The target is small ribosomal subunit protein bS6 from Orientia tsutsugamushi.

Target sequence: MRLYELVLIVRPELSSTEIDKLTDELTSIISNYEGKLVKHEYWGMRSLAYKINRNQRAHYIMLAISANNNILQKLKNKIKNNLEIIRSRFIKVKEISQTTSPILKNQSLEQTAIDVTS

Starting nanobody, numbered sequentially along the chain: EVQLVESGGGLVQPGGSLRLSCAASGFDYSIKAMGWFRQAPGQEREFVALISGLTGGTDYSDSAKGRFTISRDNAKNTVYLQMNSLKPEDTGVYFCAATTRYKGWRSPSAVKYWGQGTQVTVSS

Structure prediction before any mutation:
């Protein structure tokens, strides 16, 4: 198992409920194959630097995960077959920060984990 | 382990308002949403409201829509339920809940952590 940050860029038409459902499908794959969702953050609707599939804006979602190559392959296949996901990027990391990502510093949205102290 | 502590319950007249708070301590990244269930005497726990930890999206029971508002304070790791236009049928013990999945999250079976509950009584 290694640590990754998976960034999803998703069509702007999706509602909050549709985003929650889409991420649940991906996290279910992770848990079904002994991986772990470590952290997730919704980074909001953001402007794209240039158009992707005629979109100028997109939802940005980050899933911090513990996964092996088998899990990554299954995720990549699921993402490839999902028309709502414009782009994805897996970034291998050495550790996953427990603090809110800098992109969310001034927002009210907090980590989905409810542990603020341990 | 995660602990959920509710506050803000009490006795209120019909038409009144209460604000429930649920402070979370501890840590569990598997938690997908937090919110409230309630239990009237002789009844099973029923869904009231949930707020997604990812998107902040909200879900309300039919009885709560238009009268209750769920919200979250990221700085305090606290979830609130603002209850307005309270009715006698809203009487019960209100439990803070933390769920581990988005699918079926209205079901008590999706809840991993429960608070001890806070009593809300709506009576003239």
């Amino acid at each position: 198992m290694r640590l990754y940050e998976l960034v999803l860029i998703v069509r702007p038409e999706l509602s909050s409920t549709e985003i929650d459902k889409l991420t649940d499908e991906l996290t279910s794959i992770i848990s079904n194959y002994e991986g772990k969702l470590v952290k997730h953050e919704y980074w909001g609707m953001r402007s794209l630097a240039y158009k992707i599939n005629r979109n100028q804006r997109a939802h940005y979602i980050m899933l911090a995960i513990s996964a092996n190559n088998n899990i990554l392959q299954k995720l990549k296949n699921k993402i490839k077959n999902n028309l709502e996901i414009i782009r994805s990027r897996f970034i291998k990391v050495k550790e996953i920060s427990q603090t809110t990502s800098p992109i969310l510093k001034n927002q009210s949205l907090e980590q989905t984990a409810i542990d603020v102290t341990s | 382990e995660v602990q959920l502590v509710e506050s803000g319950g009490g006795l209120v007249q019909p038409g009144g308002s209460l604000r429930l708070s649920c402070a979370a301590s501890g840590f569990d990244y598997s938690i997908k949403a937090m919110g409230w269930f309630r239990q009237a005497p002789g009844q099973e726990r029923e869904f009231v409201a949930l707020i997604s930890g990812l998107t902040g999206g909200t879900d309300y029971s039919d009885s709560a829509k238009g009268r209750f508002t769920i919200s979250r304070d990221n700085a305090k790791n606290t979830v609130y339920l603002q209850m307005n236009s309270l009715k006698p049928e809203d009487t019960g013990v209100y439990f803070c809940a933390a769920t581990t999945r988005y699918k079926g999250w209205r079901s008590p079976s999706a809840v991993k952590y429960w608070g001890q509950g806070t009593q809300v009584t709506v009576s003239s």

All structures and outcomes here are computed predictions, unverified by measurement.

## Design 1

In the binder, Leu54Gln/Gly56Met/Tyr102Arg changes CDR2 and CDR3. Leu54 nestles among target Thr23, His40, Glu41, Tyr42 and Ile61, Gly56 has no regular partner, and Tyr102 lies against target Asp20 and Asp24. The verdict is greatly reduced predicted binding. No reliable pose emerges, possibly because polar glutamine suits leucine's partly hydrophobic pocket poorly.

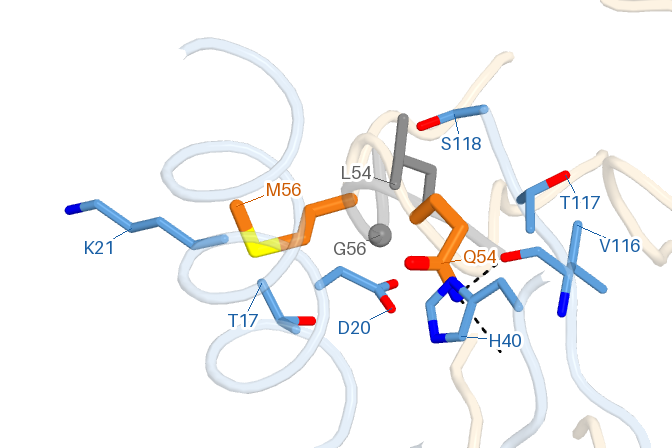
Leu54Gln/Gly56Met near target Asp20 and His40, with the old binder overlaid on the new pose (old side chains gray, new orange, target blue). Each close-up shows one of several predicted models, with close polar atoms joined by dashes; the text goes by what most predictions agree on, which may be fewer bonds.

## Design 2

Gly53Leu/Leu54Ile/Lys103Ser replaces the pocket leucine and two residues that graze the target, Gly53 at His40 and Lys103 at Asp24. The binder's predicted hold is far weaker, and its placement is uncertain. Isoleucine's branching may fit the pocket badly, although its effect is not isolated.

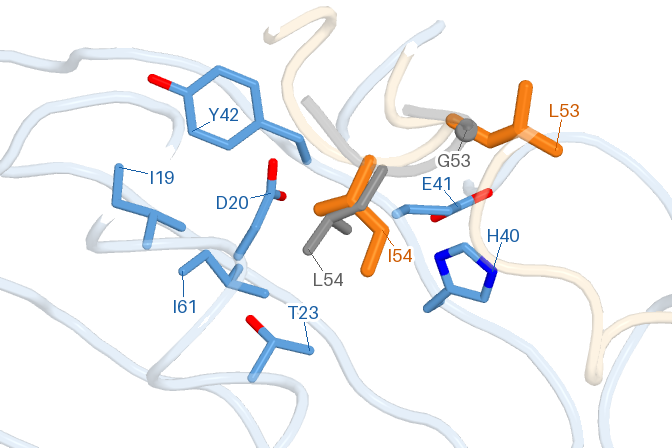
Leu54Ile/Gly53Leu with target Thr23, His40, Tyr42 and Ile61.

## Design 3

Tyr29Leu/Gly53Tyr removes a CDR1 ring resting on target Val38 and Lys39 and adds one near target His40. This weakens modelled binding. Without a dependable pose, lost packing and new crowding are both plausible causes.

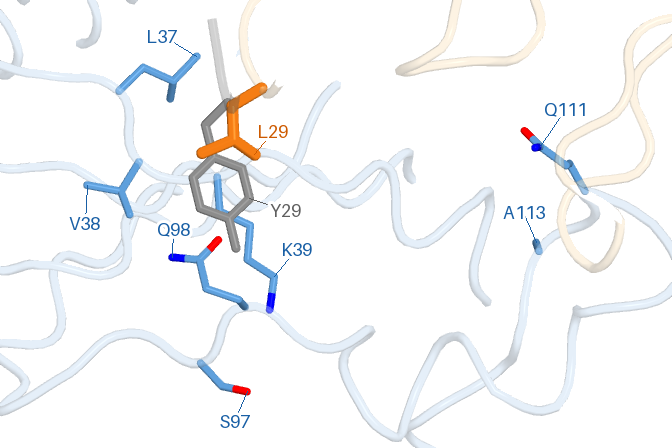
Tyr29Leu with target Leu37, Val38 and Lys39.

## Design 4

Lys32Ser/Gly53Ser/Lys103Ser alters both grazing residues and CDR1's Lys32, which salt-bridges target Asp24 and hydrogen-bonds to Thr27. Predicted engagement is about the same. The pose shifts, with Ser103 hydrogen-bonding to target Asp24 and Ser28, and Tyr29 pairing backbones with target His40. These bonds may offset the lost lysine.

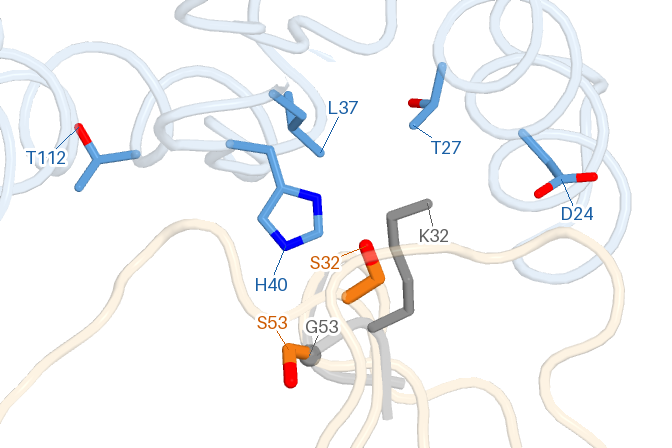
Lys32Ser/Gly53Ser with target Asp24, Thr27 and His40.

## Design 5

Lys32Leu/Tyr102Phe removes the same salt bridge and the hydroxyl of the ring covering target Asp20 and Asp24. The computed verdict is essentially unchanged binding. In a shifted pose, Leu32 meets target His40 and Phe102 still covers both aspartates, suggesting that the hydroxyl is dispensable.

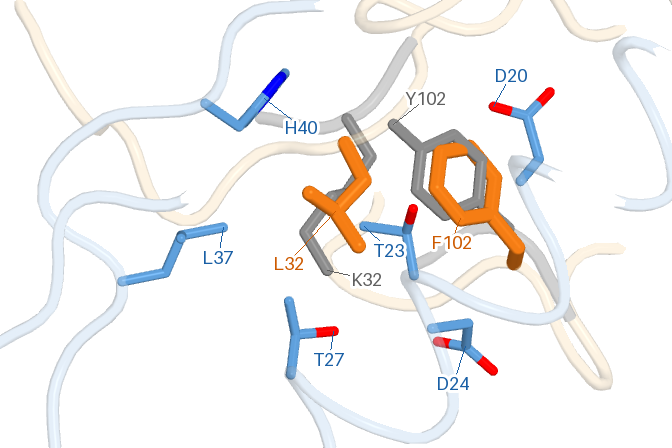
Tyr102Phe/Lys32Leu with target Asp20, Asp24 and His40.

## Design 6

Gly26Tyr/Phe27Arg changes two CDR1 residues that lack lasting target contact. The predicted hold is far stronger, and this design replaces the starting sequence as the baseline. The binder repositions, bringing Tyr29 against target His40. Arg27 only brushes that histidine and Tyr26 has no regular partner, so direct contacts hardly explain the gain.

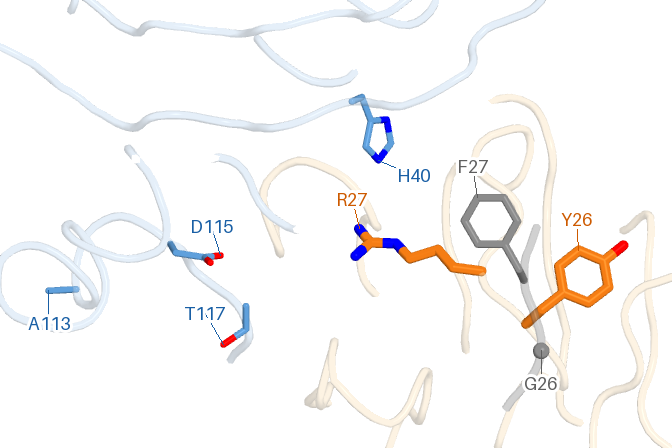
Phe27Arg/Gly26Tyr with target His40 and Asp115.

## Design 7

Arg27Phe/Tyr102Trp reverts the arginine near target His40 and enlarges the ring now lying across target Thr17, Asp20, Lys21 and Asp24. The pair weakens predicted binding. Phe27 loses the light touch, but Trp102 keeps tyrosine's contacts and binder Arg101 gains a salt bridge to target Asp24, leaving the cause unclear.

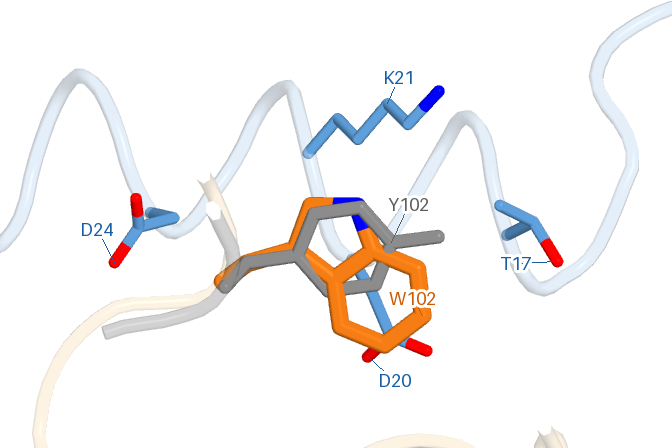
Tyr102Trp with target Thr17, Asp20, Lys21 and Asp24.

## Design 8

Lys32Arg/Arg101His replaces a lysine now bonded only to target Thr27 and a CDR3 arginine skimming target Asp24. Modelled engagement hardly changes. Arg32 salt-bridges target Asp24 and hydrogen-bonds to Thr23, His40 and the Asp20 backbone. Losing the charge at binder position 101 may cancel any benefit.

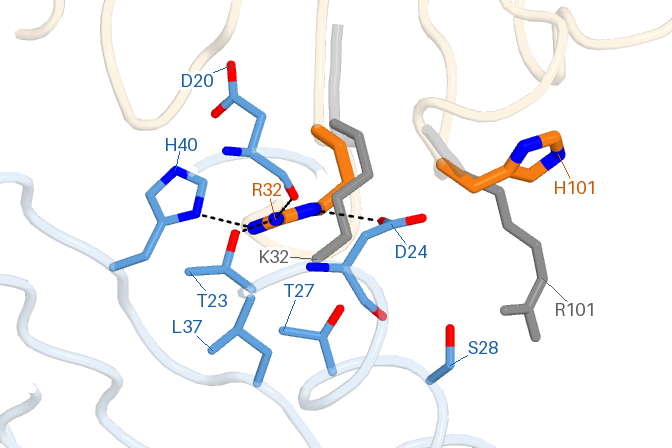
Lys32Arg/Arg101His with target Asp20, Thr23, Asp24 and His40.

## Design 9

Ile31Ser/Gly57Ser changes binder residues in marginal contact with target His40 and Ser16, respectively. The verdict is slightly reduced predicted binding. Ser57 meets target Ser16 and hydrogen-bonds to Asp20, but Ser31 disengages and Leu54 loses target Ile61. The lost nonpolar contact may outweigh the gains.

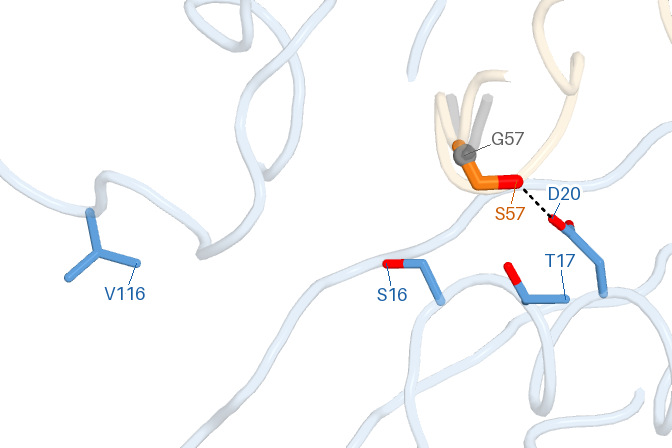
Gly57Ser with target Ser16 and Asp20.

## Design 10

Leu54Asn/Thr55Ile replaces the pocket leucine and its neighbor, which sits against target Ser16, Ile19 and Asp20 and hydrogen-bonds to that aspartate. The expected hold is much weaker, with no trustworthy pose. Asparagine probably fills the pocket poorly, and isoleucine lacks threonine's bonding hydroxyl.

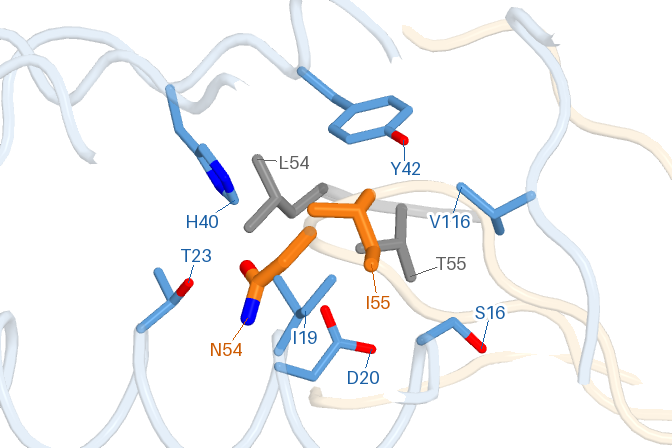
Thr55Ile/Leu54Asn with target Ile19, Asp20 and Tyr42.

## Design 11

Lys32Arg/Gly53Leu/Lys103Arg enlarges the residue bonded to target Thr27 and those grazing target His40 and Asp24. This slightly weakens computed binding. Arg32 salt-bridges target Asp20 and Asp24, while Leu53 and Arg103 remain peripheral. Leu54 again loses target Ile61, which may contribute.

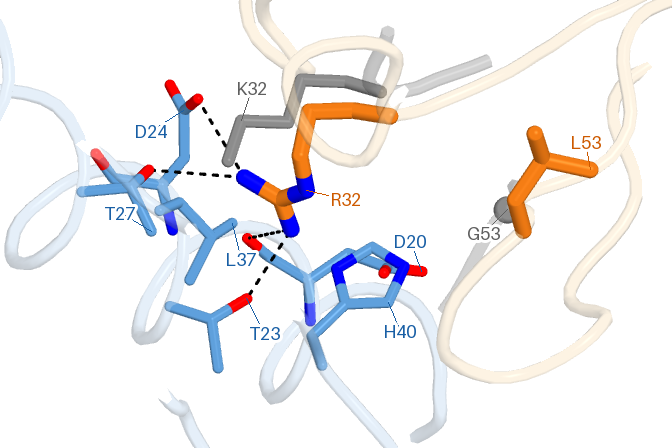
Lys32Arg/Gly53Leu with target Asp20, Asp24 and His40.

## Design 12

Arg27Phe/Lys32Ser/Gly53Leu replaces the lysine bonded to target Thr27 and two residues brushing target His40. Predicted engagement stays about level. Tyr29 trades target Val38 and His40 for Gln98, and binder Ser30 meets target Leu37. Leu54 loses target Ile61 here too, so that loss, like the loss of binder Arg27, seems tolerable in some settings.

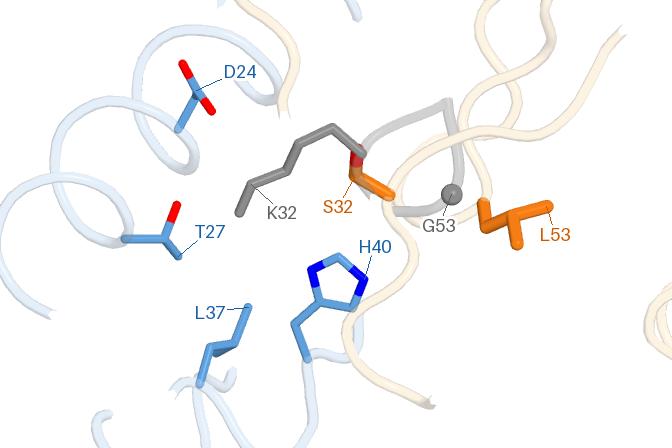
Lys32Ser/Gly53Leu with target Thr27, Leu37 and His40.

## Design 13

Ser52Asn/Thr55Tyr replaces both small CDR2 residues that hydrogen-bond to target Asp20. The modelled verdict is sharply reduced binding. No convincing pose remains, perhaps because larger side chains cannot reproduce those close-range bonds.

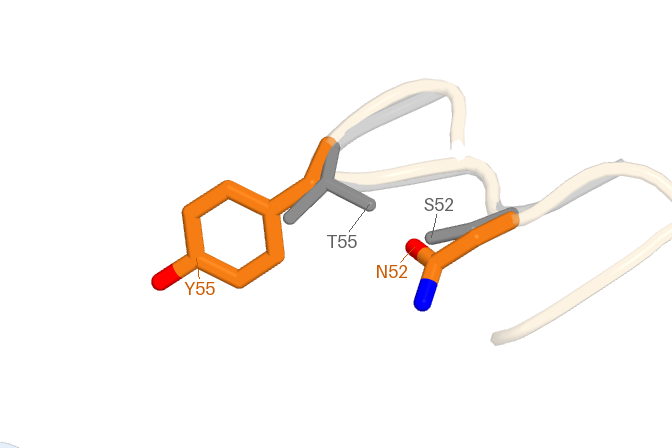
Thr55Tyr/Ser52Asn, with the old binder overlaid on the new pose and no target residues drawn.

## Design 14

Gly57Val/Arg101Gln/Tyr102Arg changes two residues skimming target Ser16 and Asp24, plus the ring on the target helix. The predicted hold is much the same. As the pose shifts, Val57 meets target Ser16, Gln101 disengages, and Arg102 salt-bridges target Asp20 and Asp24. Charge pairing may substitute for aromatic packing.

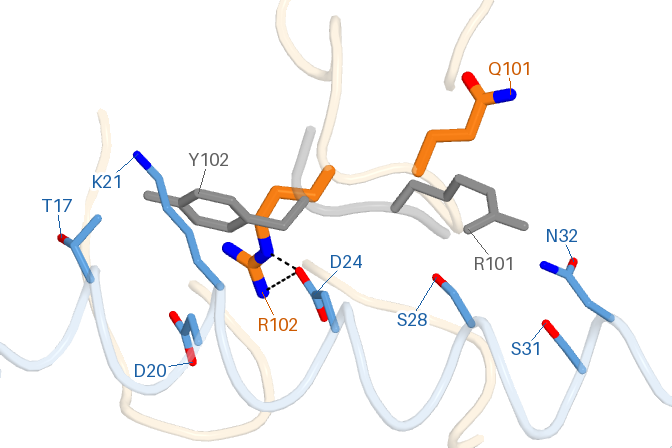
Tyr102Arg/Arg101Gln with target Asp20, Lys21 and Asp24.

## Design 15

Asp28Thr/Trp105Arg changes a CDR1 and a CDR3 residue, neither in regular target contact. The pair strengthens predicted binding and joins the baseline. Arg105 only grazes target Thr17, but target Asp24 gains a salt bridge from Arg101 and a hydrogen bond from the Lys103 backbone. Both changes make the binder more positive, which plausibly suits the acidic helix.

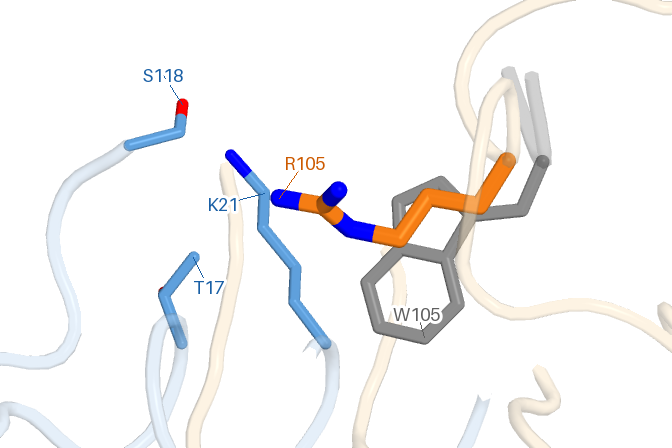
Trp105Arg with target Thr17 and Lys21.

## Design 16

Lys32Arg/Gly53Ser/Ala110Gly changes the lysine bonded to target Thr27, the glycine near target His40, and a CDR3 alanine without a target partner. Predicted engagement improves, making this the baseline. Arg32 lies along target Thr23 and Asp24, salt-bridging Asp24 and hydrogen-bonding to Thr23 and the Asp20 backbone. Ser53 and Gly110 add no contacts. The arginine network may help, but earlier Arg32 designs show no gain, so context appears to matter.

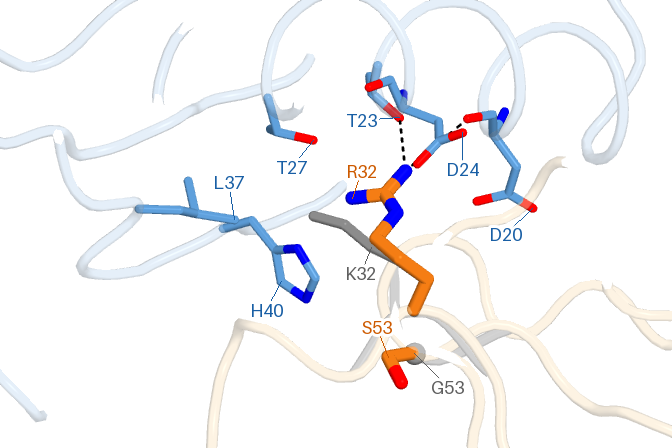
Lys32Arg/Gly53Ser with target Asp20, Thr23, Asp24 and His40.

## Design 17

Leu54Gln/Arg101His replaces the pocket leucine and the arginine now salt-bridging target Asp24 and touching Ser28. The verdict is far poorer predicted binding, without a reliable pose. A polar residue in the pocket is again the likely problem, though the lost charge may add to it.

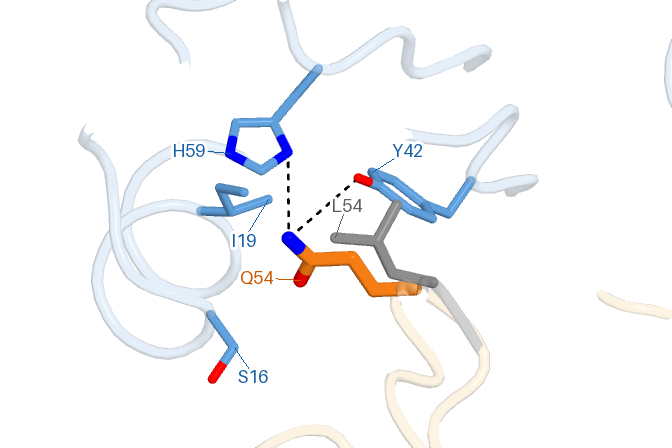
Leu54Gln near target Ile19 and Tyr42, with the old binder overlaid on the new pose.

## Design 18

Thr28Asp/Ser30Gly/Lys103Arg changes two CDR1 residues lacking target partners and a lysine whose backbone bonds to target Asp24. The computed hold is about unchanged, so the baseline stays. Arg103 disengages and Arg32 loses its salt bridge. Possibly in compensation, Arg105 salt-bridges target Asp20 and Arg101 hydrogen-bonds to target Ser28.

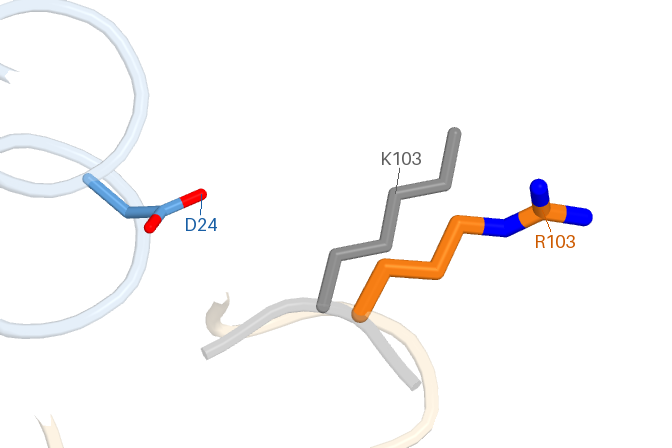
Lys103Arg with target Asp24.

## What the predictions favor

Design 16 is the best overall, with a confidently modelled interface and far better predicted binding than the start. It carries Gly26Tyr/Phe27Arg/Asp28Thr/Lys32Arg/Gly53Ser/Trp105Arg/Ala110Gly.

Final sequence: EVQLVESGGGLVQPGGSLRLSCAASYRTYSIRAMGWFRQAPGQEREFVALISSLTGGTDYSDSAKGRFTISRDNAKNTVYLQMNSLKPEDTGVYFCAATTRYKGRRSPSGVKYWGQGTQVTVSS

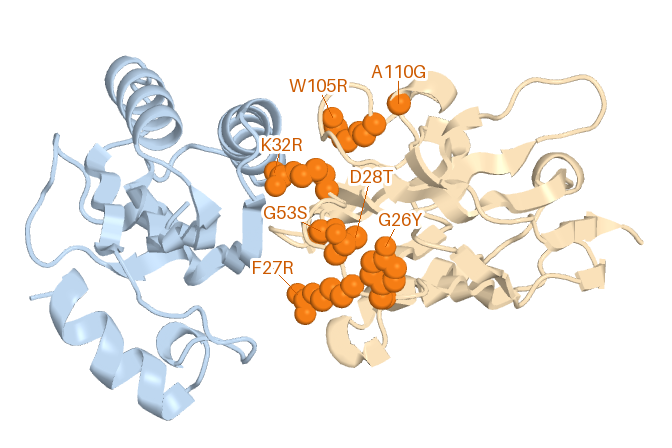
The final complex, with the target pale blue, the binder pale orange and side chains that differ from the start as orange spheres.

The predictions favor keeping the binder's CDR2 anchor: Leu54 in the pocket between the target's helix and strands, and the small hydroxyl side chains of Ser52 and Thr55 bonded to target Asp20. Every design altering these fares far worse, although none changes one residue alone. Polar or beta-branched residues at 54, and bulkier ones at 52 or 55, are best avoided.

Around that anchor, the predictions favor aromatic Tyr29 against the target strand from Leu37 to His40, and positive Arg32 and Arg101 facing target Asp24, which the Lys103 backbone also bonds. Binder position 102 suits tyrosine, with phenylalanine or arginine tolerated in some combinations. Extra salt bridges do not reliably improve predicted binding, and the largest gain comes from Gly26Tyr/Phe27Arg at the edge of the interface, a pair worth keeping together.